How does a small protein grip a surface that mixes greasy methionines with polar serines, exposed backbone and charged side chains? That is the problem at this site on a bacterial glutamyl-tRNA amidotransferase, and our starting point is a helical minibinder of 65 residues. The structures and binding effects described here may be plausible, but all are computed, not measured.

Target sequence: MLKENLQKDLKQAVKERKEIISLTLRLLLAAVSNKEKEKKYKTGEEELAEQELLEVVVAEVKKRKEAIREYEKGKRQDLAEKEEKELEVLAKYLPEQLSEKELKDMVQQAIQETGAEDLKDMGKVMSQTMPKVKGRADGSQVSQIVRDLLEKNAD

Starting binder, our first lead: SEEELEEKTLEMFLYWIEDANSLEELELIKEVFRQEPIQGVFRNRPELKEKVEKAFEEKRRELEQ

This is the structural model for those sequences.
Amino acid sequence: MLKENLQKDLKQAVKERKEIISLTLRLLLAAVSNKEKEKKYKTGEEELAEQELLEVVVAEVKKRKEAIREYEKGKRQDLAEKEEKELEVLAKYLPEQLSEKELKDMVQQAIQETGAEDLKDMGKVMSQTMPKVKGRADGSQVSQIVRDLLEKNAD
Amino acid sequence: SEEELEEKTLEMFLYWIEDANSLEELELIKEVFRQEPIQGVFRNRPELKEKVEKAFEEKRRELEQ
Repeated sequence: MLKENLQKDLKQAVKERKEIISLTLRLLLAAVSNKEKEKKYKTGEEELAEQELLEVVVAEVKKRKEAIREYEKGKRQDLAEKEEKELEVLAKYLPEQLSEKELKDMVQQAIQETGAEDLKDMGKVMSQTMPKVKGRADGSQVSQIVRDLLEKNAD
Repeated sequence: SEEELEEKTLEMFLYWIEDANSLEELELIKEVFRQEPIQGVFRNRPELKEKVEKAFEEKRRELEQ
């Protein structure tokens, strides 16, 4: 589903001569292809699961965020702006982000399931929560919610 | 399995460190990393602990620049 959408959107972007979108999607599909080759070599399976495809998108988003940070440090705003445009394209393929309420509910459930009582247990809550939110929330937002909820439980 | 717990915990810390946006958040991650249950996960796998420690240093340098 995600891969088919990427291929469809690339075909449309080429037809419409949208250079930045076309380049970004070609690079993303190349990263997908490399991951597929790696999986086939290791396991014999050729096709990535939807979660594995999402992980490729997340990694490509992180690369652009890192590049933007480095270009801004080097005062190369022109290059940072190009990376920002690529980032905007990639972000369209991330799943809908979790709301604060949804994150709180997930964290509260993780606290209950782990028996966490205070900040000494934060690692347990994070270990149970972070894998589930990958690609749908910032880790800083999750950690802040975990900290806030565990502090309310502490004396 | 124990190996699966070790690998998942490593991946979680590497992801969280990479996602950090401030030195304050990085210090929070360090505090969590020092918690005994987490240290216990890596007790027999010092090479995984070192990977996390290297990620802390790399991220700290990135955020300071």

## Round 1: Two glutamines

Q: The binder's loop residue Gln35 hydrogen-bonds to the backbone of target Leu119, Lys120 and Gly123, while its Gln65 grazes target Lys73. What happens if we change glutamine 35 to arginine and glutamine 65 to arginine?

A: Predicted binding is much weaker, with no reliable pose. Arginine may fit those backbone groups poorly, but either substitution could be responsible.

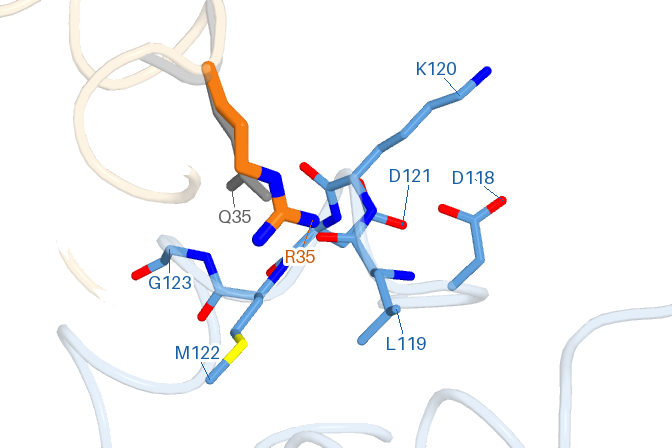
Glutamine 35 to arginine near target Leu119, Lys120 and Gly123, with the old side chain gray, the new one orange and target residues blue. Here and below, any dashes link polar atoms that lie close in one sampled model; the discussion ignores those that don't recur across predictions.

## Round 2: Position 32

Q: Val32, in the binder's second helix, rests against target Met122. What does valine 32 to glycine do?

A: The modelled interaction gets far weaker, and the binder's placement becomes uncertain. Glycine removes a nonpolar side chain and probably loosens the helix.

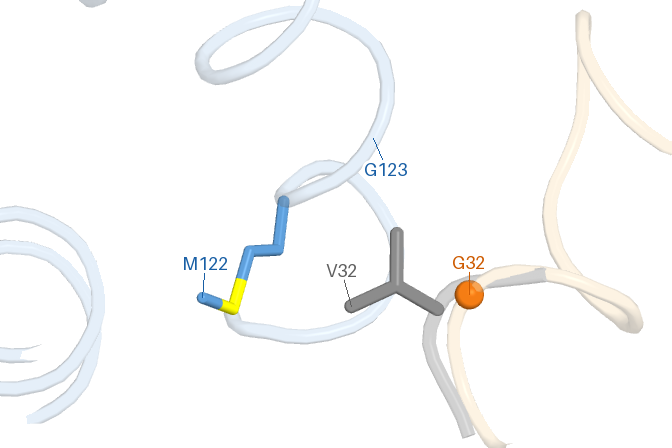
Valine 32 to glycine beside target Met122 and Gly123.

## Round 3: Position 25

Q: On the same helix, Glu25 touches target Ser140 and hydrogen-bonds to its backbone. How does glutamate 25 to asparagine fare?

A: It is predicted to bind worse, without a dependable pose. The shorter, neutral side chain may not reach its partner.

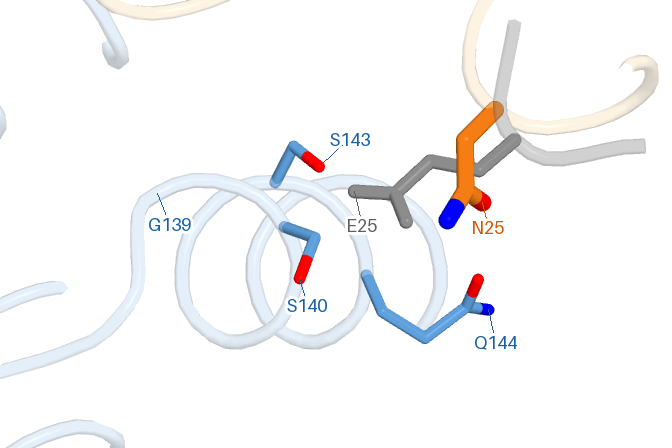
Glutamate 25 to asparagine near target Ser140 and Ser143.

## Round 4: Position 16

Q: Trp16, in the binder's first helix, contacts target Met122, Met126, Met130 and Ser143. What follows from tryptophan 16 to leucine?

A: Predicted binding is far weaker, and no clear pose emerges. Leucine is greasy too, but likely cannot cover the methionines as the broad ring does.

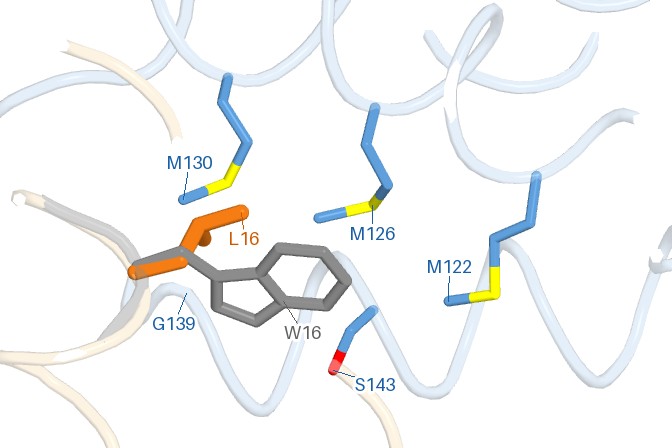
Tryptophan 16 to leucine among target Met122, Met126 and Met130.

## Round 5: Positions 28 and 38

Q: The binder's Leu28 lies against target Met122 and Arg147, and Ile38, in its third helix, meets target Gly123. What about leucine 28 to alanine with isoleucine 38 to valine?

A: The pair is predicted to bind much worse and cannot be placed reliably. Trimming both probably leaves gaps, though we cannot apportion the loss.

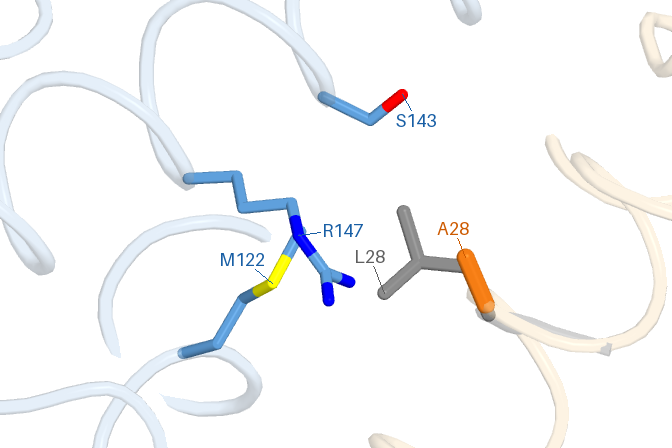
Leucine 28 to alanine near target Met122 and Arg147.

## Round 6: Position 15

Q: Tyr15, in the binder's first helix, touches target Lys62, Met130 and Lys134. What comes of tyrosine 15 to glutamate?

A: The modelled interaction gets much stronger, and this becomes the current lead. Glu15 forms a salt bridge with target Lys134, a likely source of the gain. The binder's Trp16 and Glu25 also gain hydrogen bonds to target Ser143 and Ser140 respectively, though Trp16 loses touch with Met130.

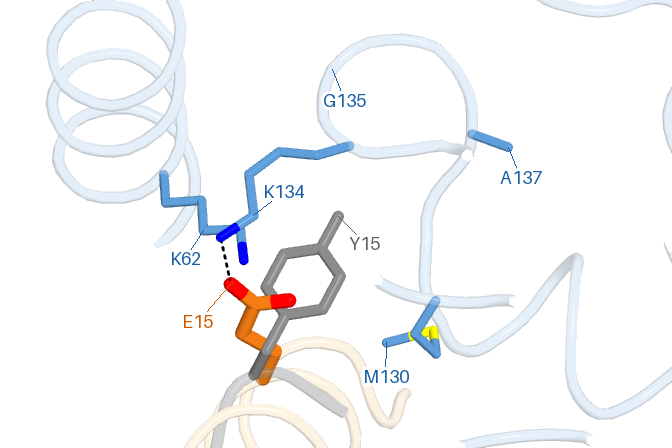
Tyrosine 15 to glutamate near target Lys62, Met130 and Lys134.

## Round 7: Positions 15 and 19

Q: The binder's Glu15 now pairs with target Lys134. One turn along, Asp19 hydrogen-bonds to the backbone of target Gly139 and touches the like-charged Asp138. What if we make glutamate 15 to tryptophan and aspartate 19 to tryptophan?

A: Predicted binding is stronger, so both enter the current lead. Trp15 spreads over target Met126, Met130, Val133, Lys134, Gly139 and Val142, while Trp19 lies against Lys62, Asp138 and Gly139. The binder's Glu25 shifts its hydrogen bond to target Ser143. Added nonpolar burial and relief of repulsion plausibly outweigh the lost salt bridge, but neither substitution can be credited alone.

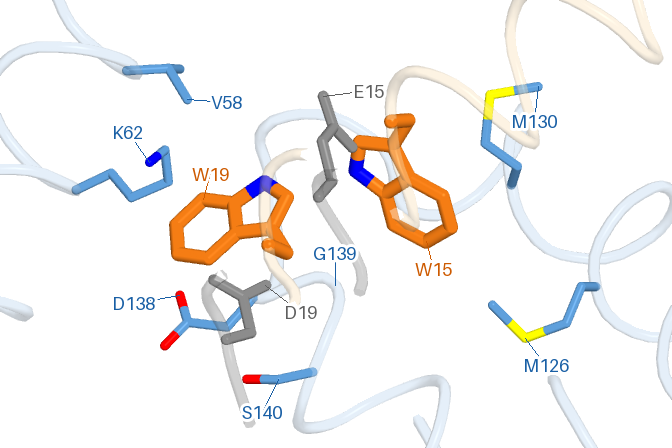
Glutamate 15 to tryptophan and aspartate 19 to tryptophan near target Lys62, Met130 and Asp138.

## Round 8: Position 31

Q: Glu31, in the binder's second helix, makes no lasting target contact. What is the effect of glutamate 31 to isoleucine?

A: Predicted binding is essentially unchanged, and the current lead stays. Ile31 also stays clear of the target, so presumably has nothing there to grip.

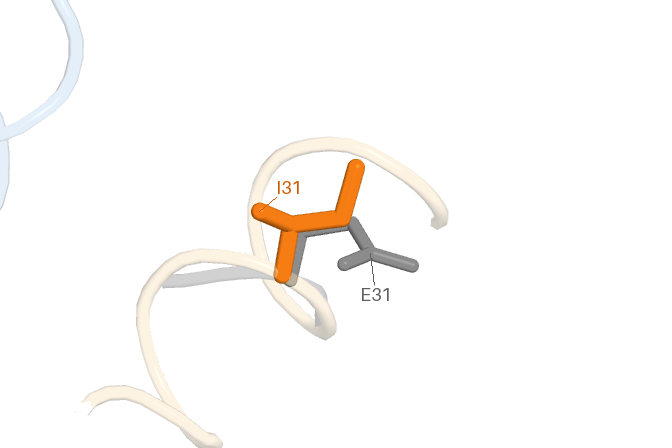
Glutamate 31 to isoleucine, with no target residue close enough to draw.

## Round 9: Position 29

Q: Nearby Ile29 likewise has no steady target partner. How does isoleucine 29 to valine compare?

A: It is predicted to bind better and joins the current lead. Val29 gains no steady contact, so the interface offers no explanation; packing within the binder is one possibility.

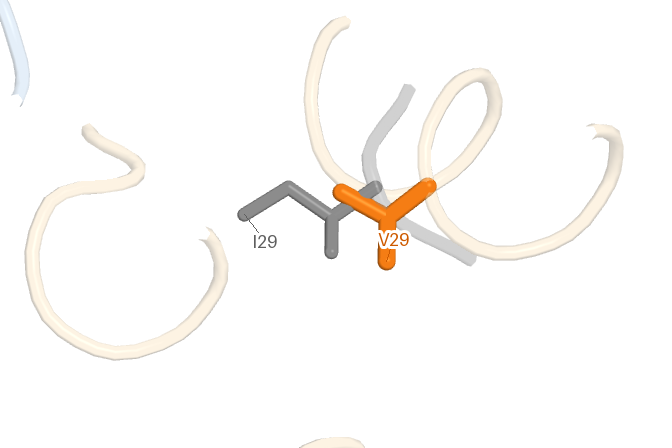
Isoleucine 29 to valine, with no target residue close enough to draw.

## Round 10: Position 21

Q: Asn21, in a binder loop, just brushes target Ser140. What does asparagine 21 to phenylalanine bring?

A: The modelled interaction gets weaker. Phe21 reaches target Arg147, but the pose shifts: the binder's Met12 leaves target Met126, and its Glu11 leaves Met130 and Lys134. The new contacts apparently do not compensate.

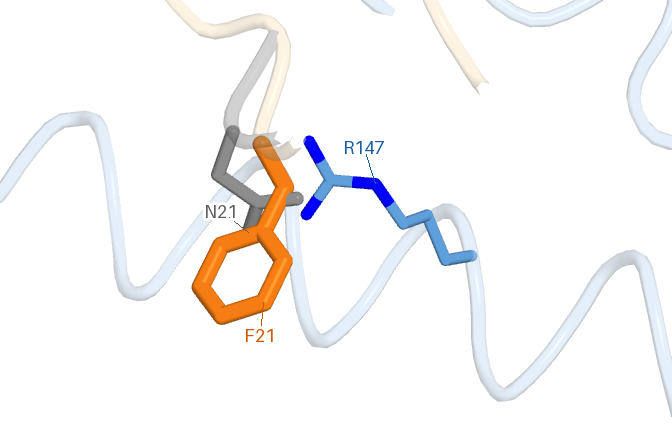
Asparagine 21 to phenylalanine beside target Arg147.

## Round 11: Position 24

Q: Glu24, in the binder's second helix, leans on target Arg147 and forms a salt bridge with it. What happens with glutamate 24 to aspartate?

A: Predicted binding stays about level, and the substitution is not kept. The shorter Asp24 hardly reaches the arginine, suggesting that the bridge contributes little.

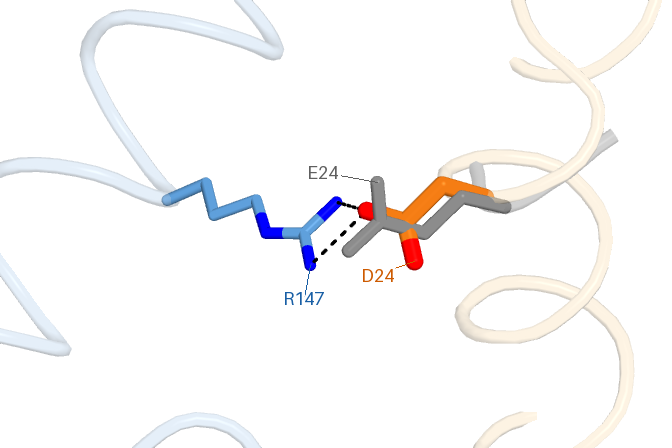
Glutamate 24 to aspartate beside target Arg147.

## Round 12: Position 59

Q: Lys59, in the binder's fourth helix, sits near the equally positive target Lys62. What about lysine 59 to arginine?

A: The modelled interaction barely moves, so lysine stays. Arg59 adds a salt bridge to target Glu66, but the like charge remains, perhaps limiting any benefit.

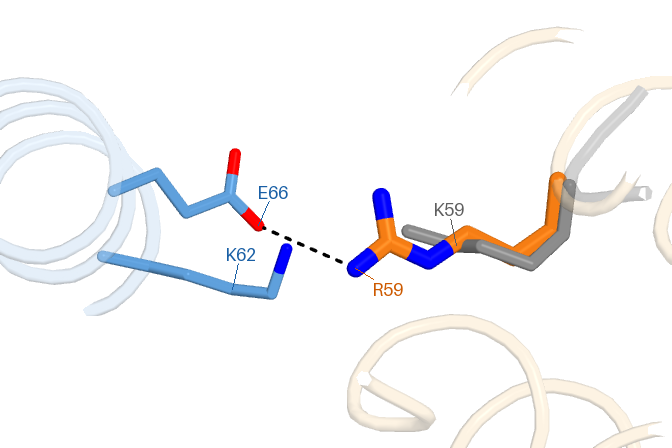
Lysine 59 to arginine near target Lys62 and Glu66.

## Round 13: Position 18

Q: Glu18, in the binder's first helix, only skims target Lys62 in the current lead. How does glutamate 18 to valine fare?

A: It is predicted to bind far worse. Val18 skims the same lysine, so contacts do not explain the drop. Lost charge attraction, or valine's poorer fit in helices, might.

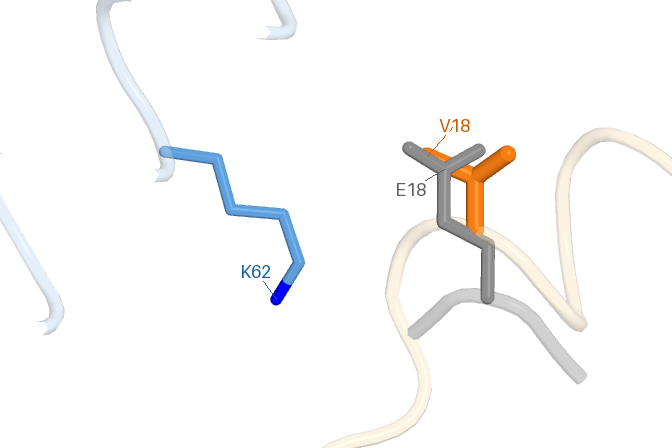
Glutamate 18 to valine beside target Lys62.

## Round 14: Positions 12 and 16

Q: The binder's Met12 lies across target Gly123, Met126, Ser127 and Met130, and its Trp16 covers Met122 and Met126. What follows from methionine 12 to leucine with tryptophan 16 to tyrosine?

A: Predicted binding is much weaker, with no trustworthy pose. Shape probably matters on this patch, as round 4 suggests, though the two effects cannot be separated.

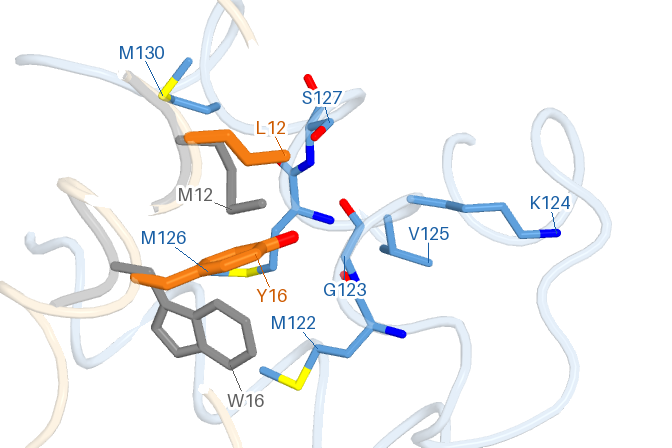
Methionine 12 to leucine and tryptophan 16 to tyrosine near target Met122, Met126 and Met130.

## Round 15: Position 11

Q: Glu11, in the binder's first helix, touches target Met130 and forms a salt bridge with Lys134. What does glutamate 11 to proline do?

A: It is predicted to bind about as well, and the current lead stands. Pro11 keeps the methionine contact without the bridge, which therefore seems dispensable. Proline often disrupts helices, yet appears tolerated here.

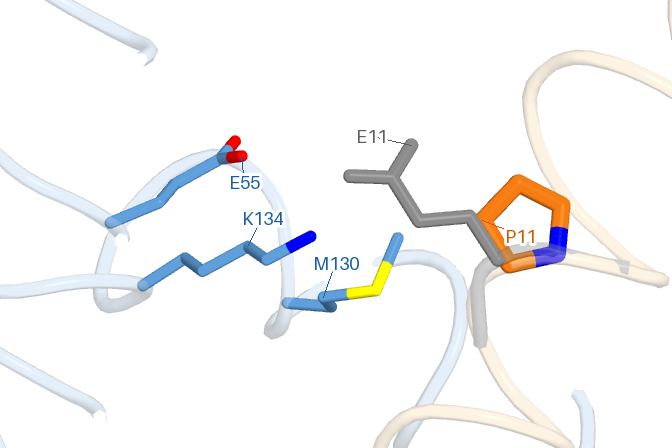
Glutamate 11 to proline near target Met130 and Lys134.

## Round 16: Positions 18 and 25

Q: The binder's Glu18 grazes target Lys62, and its Glu25 hydrogen-bonds to target Ser143. What if we combine glutamate 18 to isoleucine with glutamate 25 to proline?

A: The modelled interaction gets far weaker, and the pose is unresolved. Either could be responsible: isoleucine is branched and uncharged like valine, and proline's side chain cannot make the hydrogen bond.

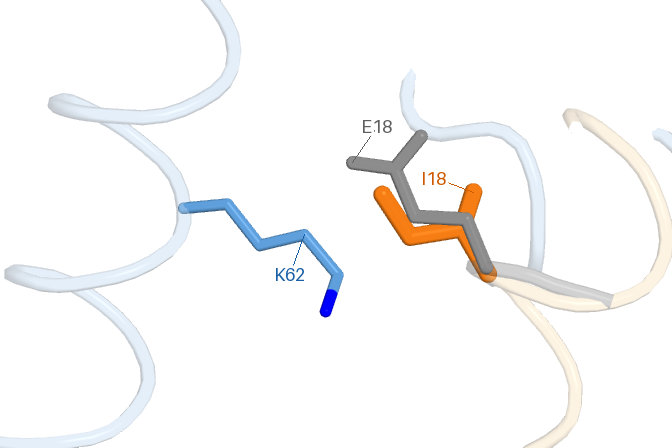
Glutamate 18 to isoleucine beside target Lys62.

## Round 17: Position 25 again

Q: The binder's Glu25 still hydrogen-bonds to target Ser143. How does glutamate 25 to aspartate compare?

A: Predicted binding is weaker. Asp25 has no steady target contact, and the binder's Glu24 loses its bridge to target Arg147, although Trp16 picks up Ser143. Since the charge is preserved, reach seems to matter, consistent with round 3.

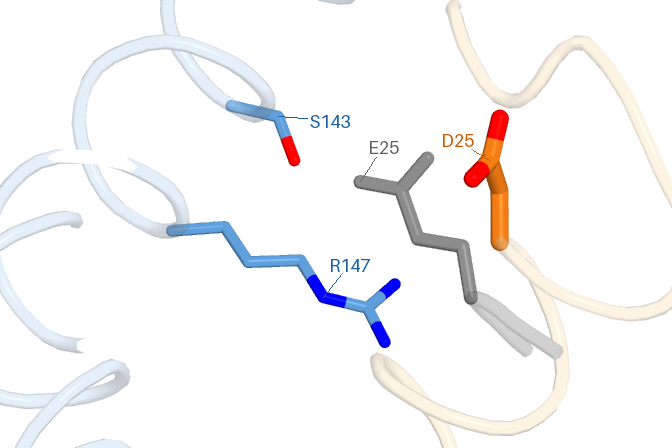
Glutamate 25 to aspartate near target Ser143 and Arg147.

## Round 18: Position 21 again

Q: The binder's Asn21 lightly touches target Ser140. What comes of asparagine 21 to threonine?

A: The variant is predicted to bind worse. Thr21 makes the same faint contact, leaving the loss unexplained. As phenylalanine also falls short, asparagine may suit the loop's shape.

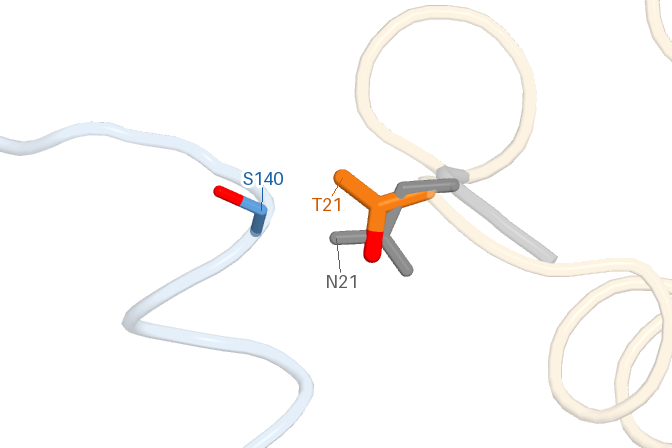
Asparagine 21 to threonine beside target Ser140.

## What the target asks for

The best design is the lead from round 9, carrying tyrosine 15 to tryptophan, aspartate 19 to tryptophan and isoleucine 29 to valine. It is predicted to bind far better than the starting design, with a confidently modelled interface.

Final binder: SEEELEEKTLEMFLWWIEWANSLEELELVKEVFRQEPIQGVFRNRPELKEKVEKAFEEKRRELEQ

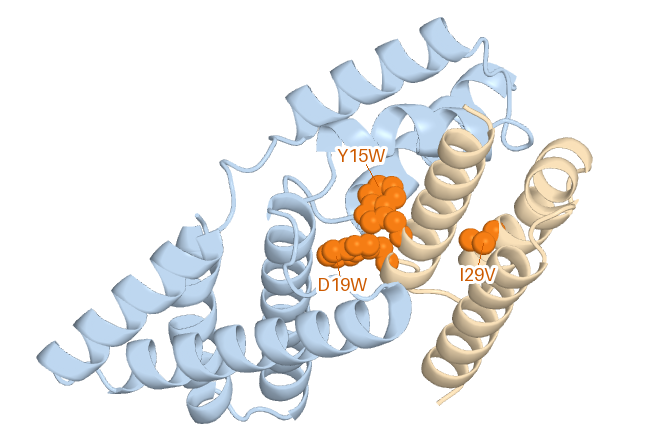
The final complex, with the target pale blue, the binder pale orange and side chains that differ from the start as orange spheres.

The predictions favor broad nonpolar cover of target Met122, Met126 and Met130, supplied by the binder's Met12, Trp15, Trp16 and Leu28, with Trp19 extending it over target Asp138 and Gly139. Around this core, they favor a long acid at binder position 25 to reach target Ser143, and retain Gln35 against the backbone of target Lys120. They also prefer the binder's Glu18, Asn21 and Val29, for reasons the contacts leave open.

They disfavor shrinking the binder's Trp16 or Glu25, placing glycine at position 32, or putting a branched, greasy residue at 18. Salt bridges from binder positions 11, 24 and 59 appear to make little difference to predicted binding.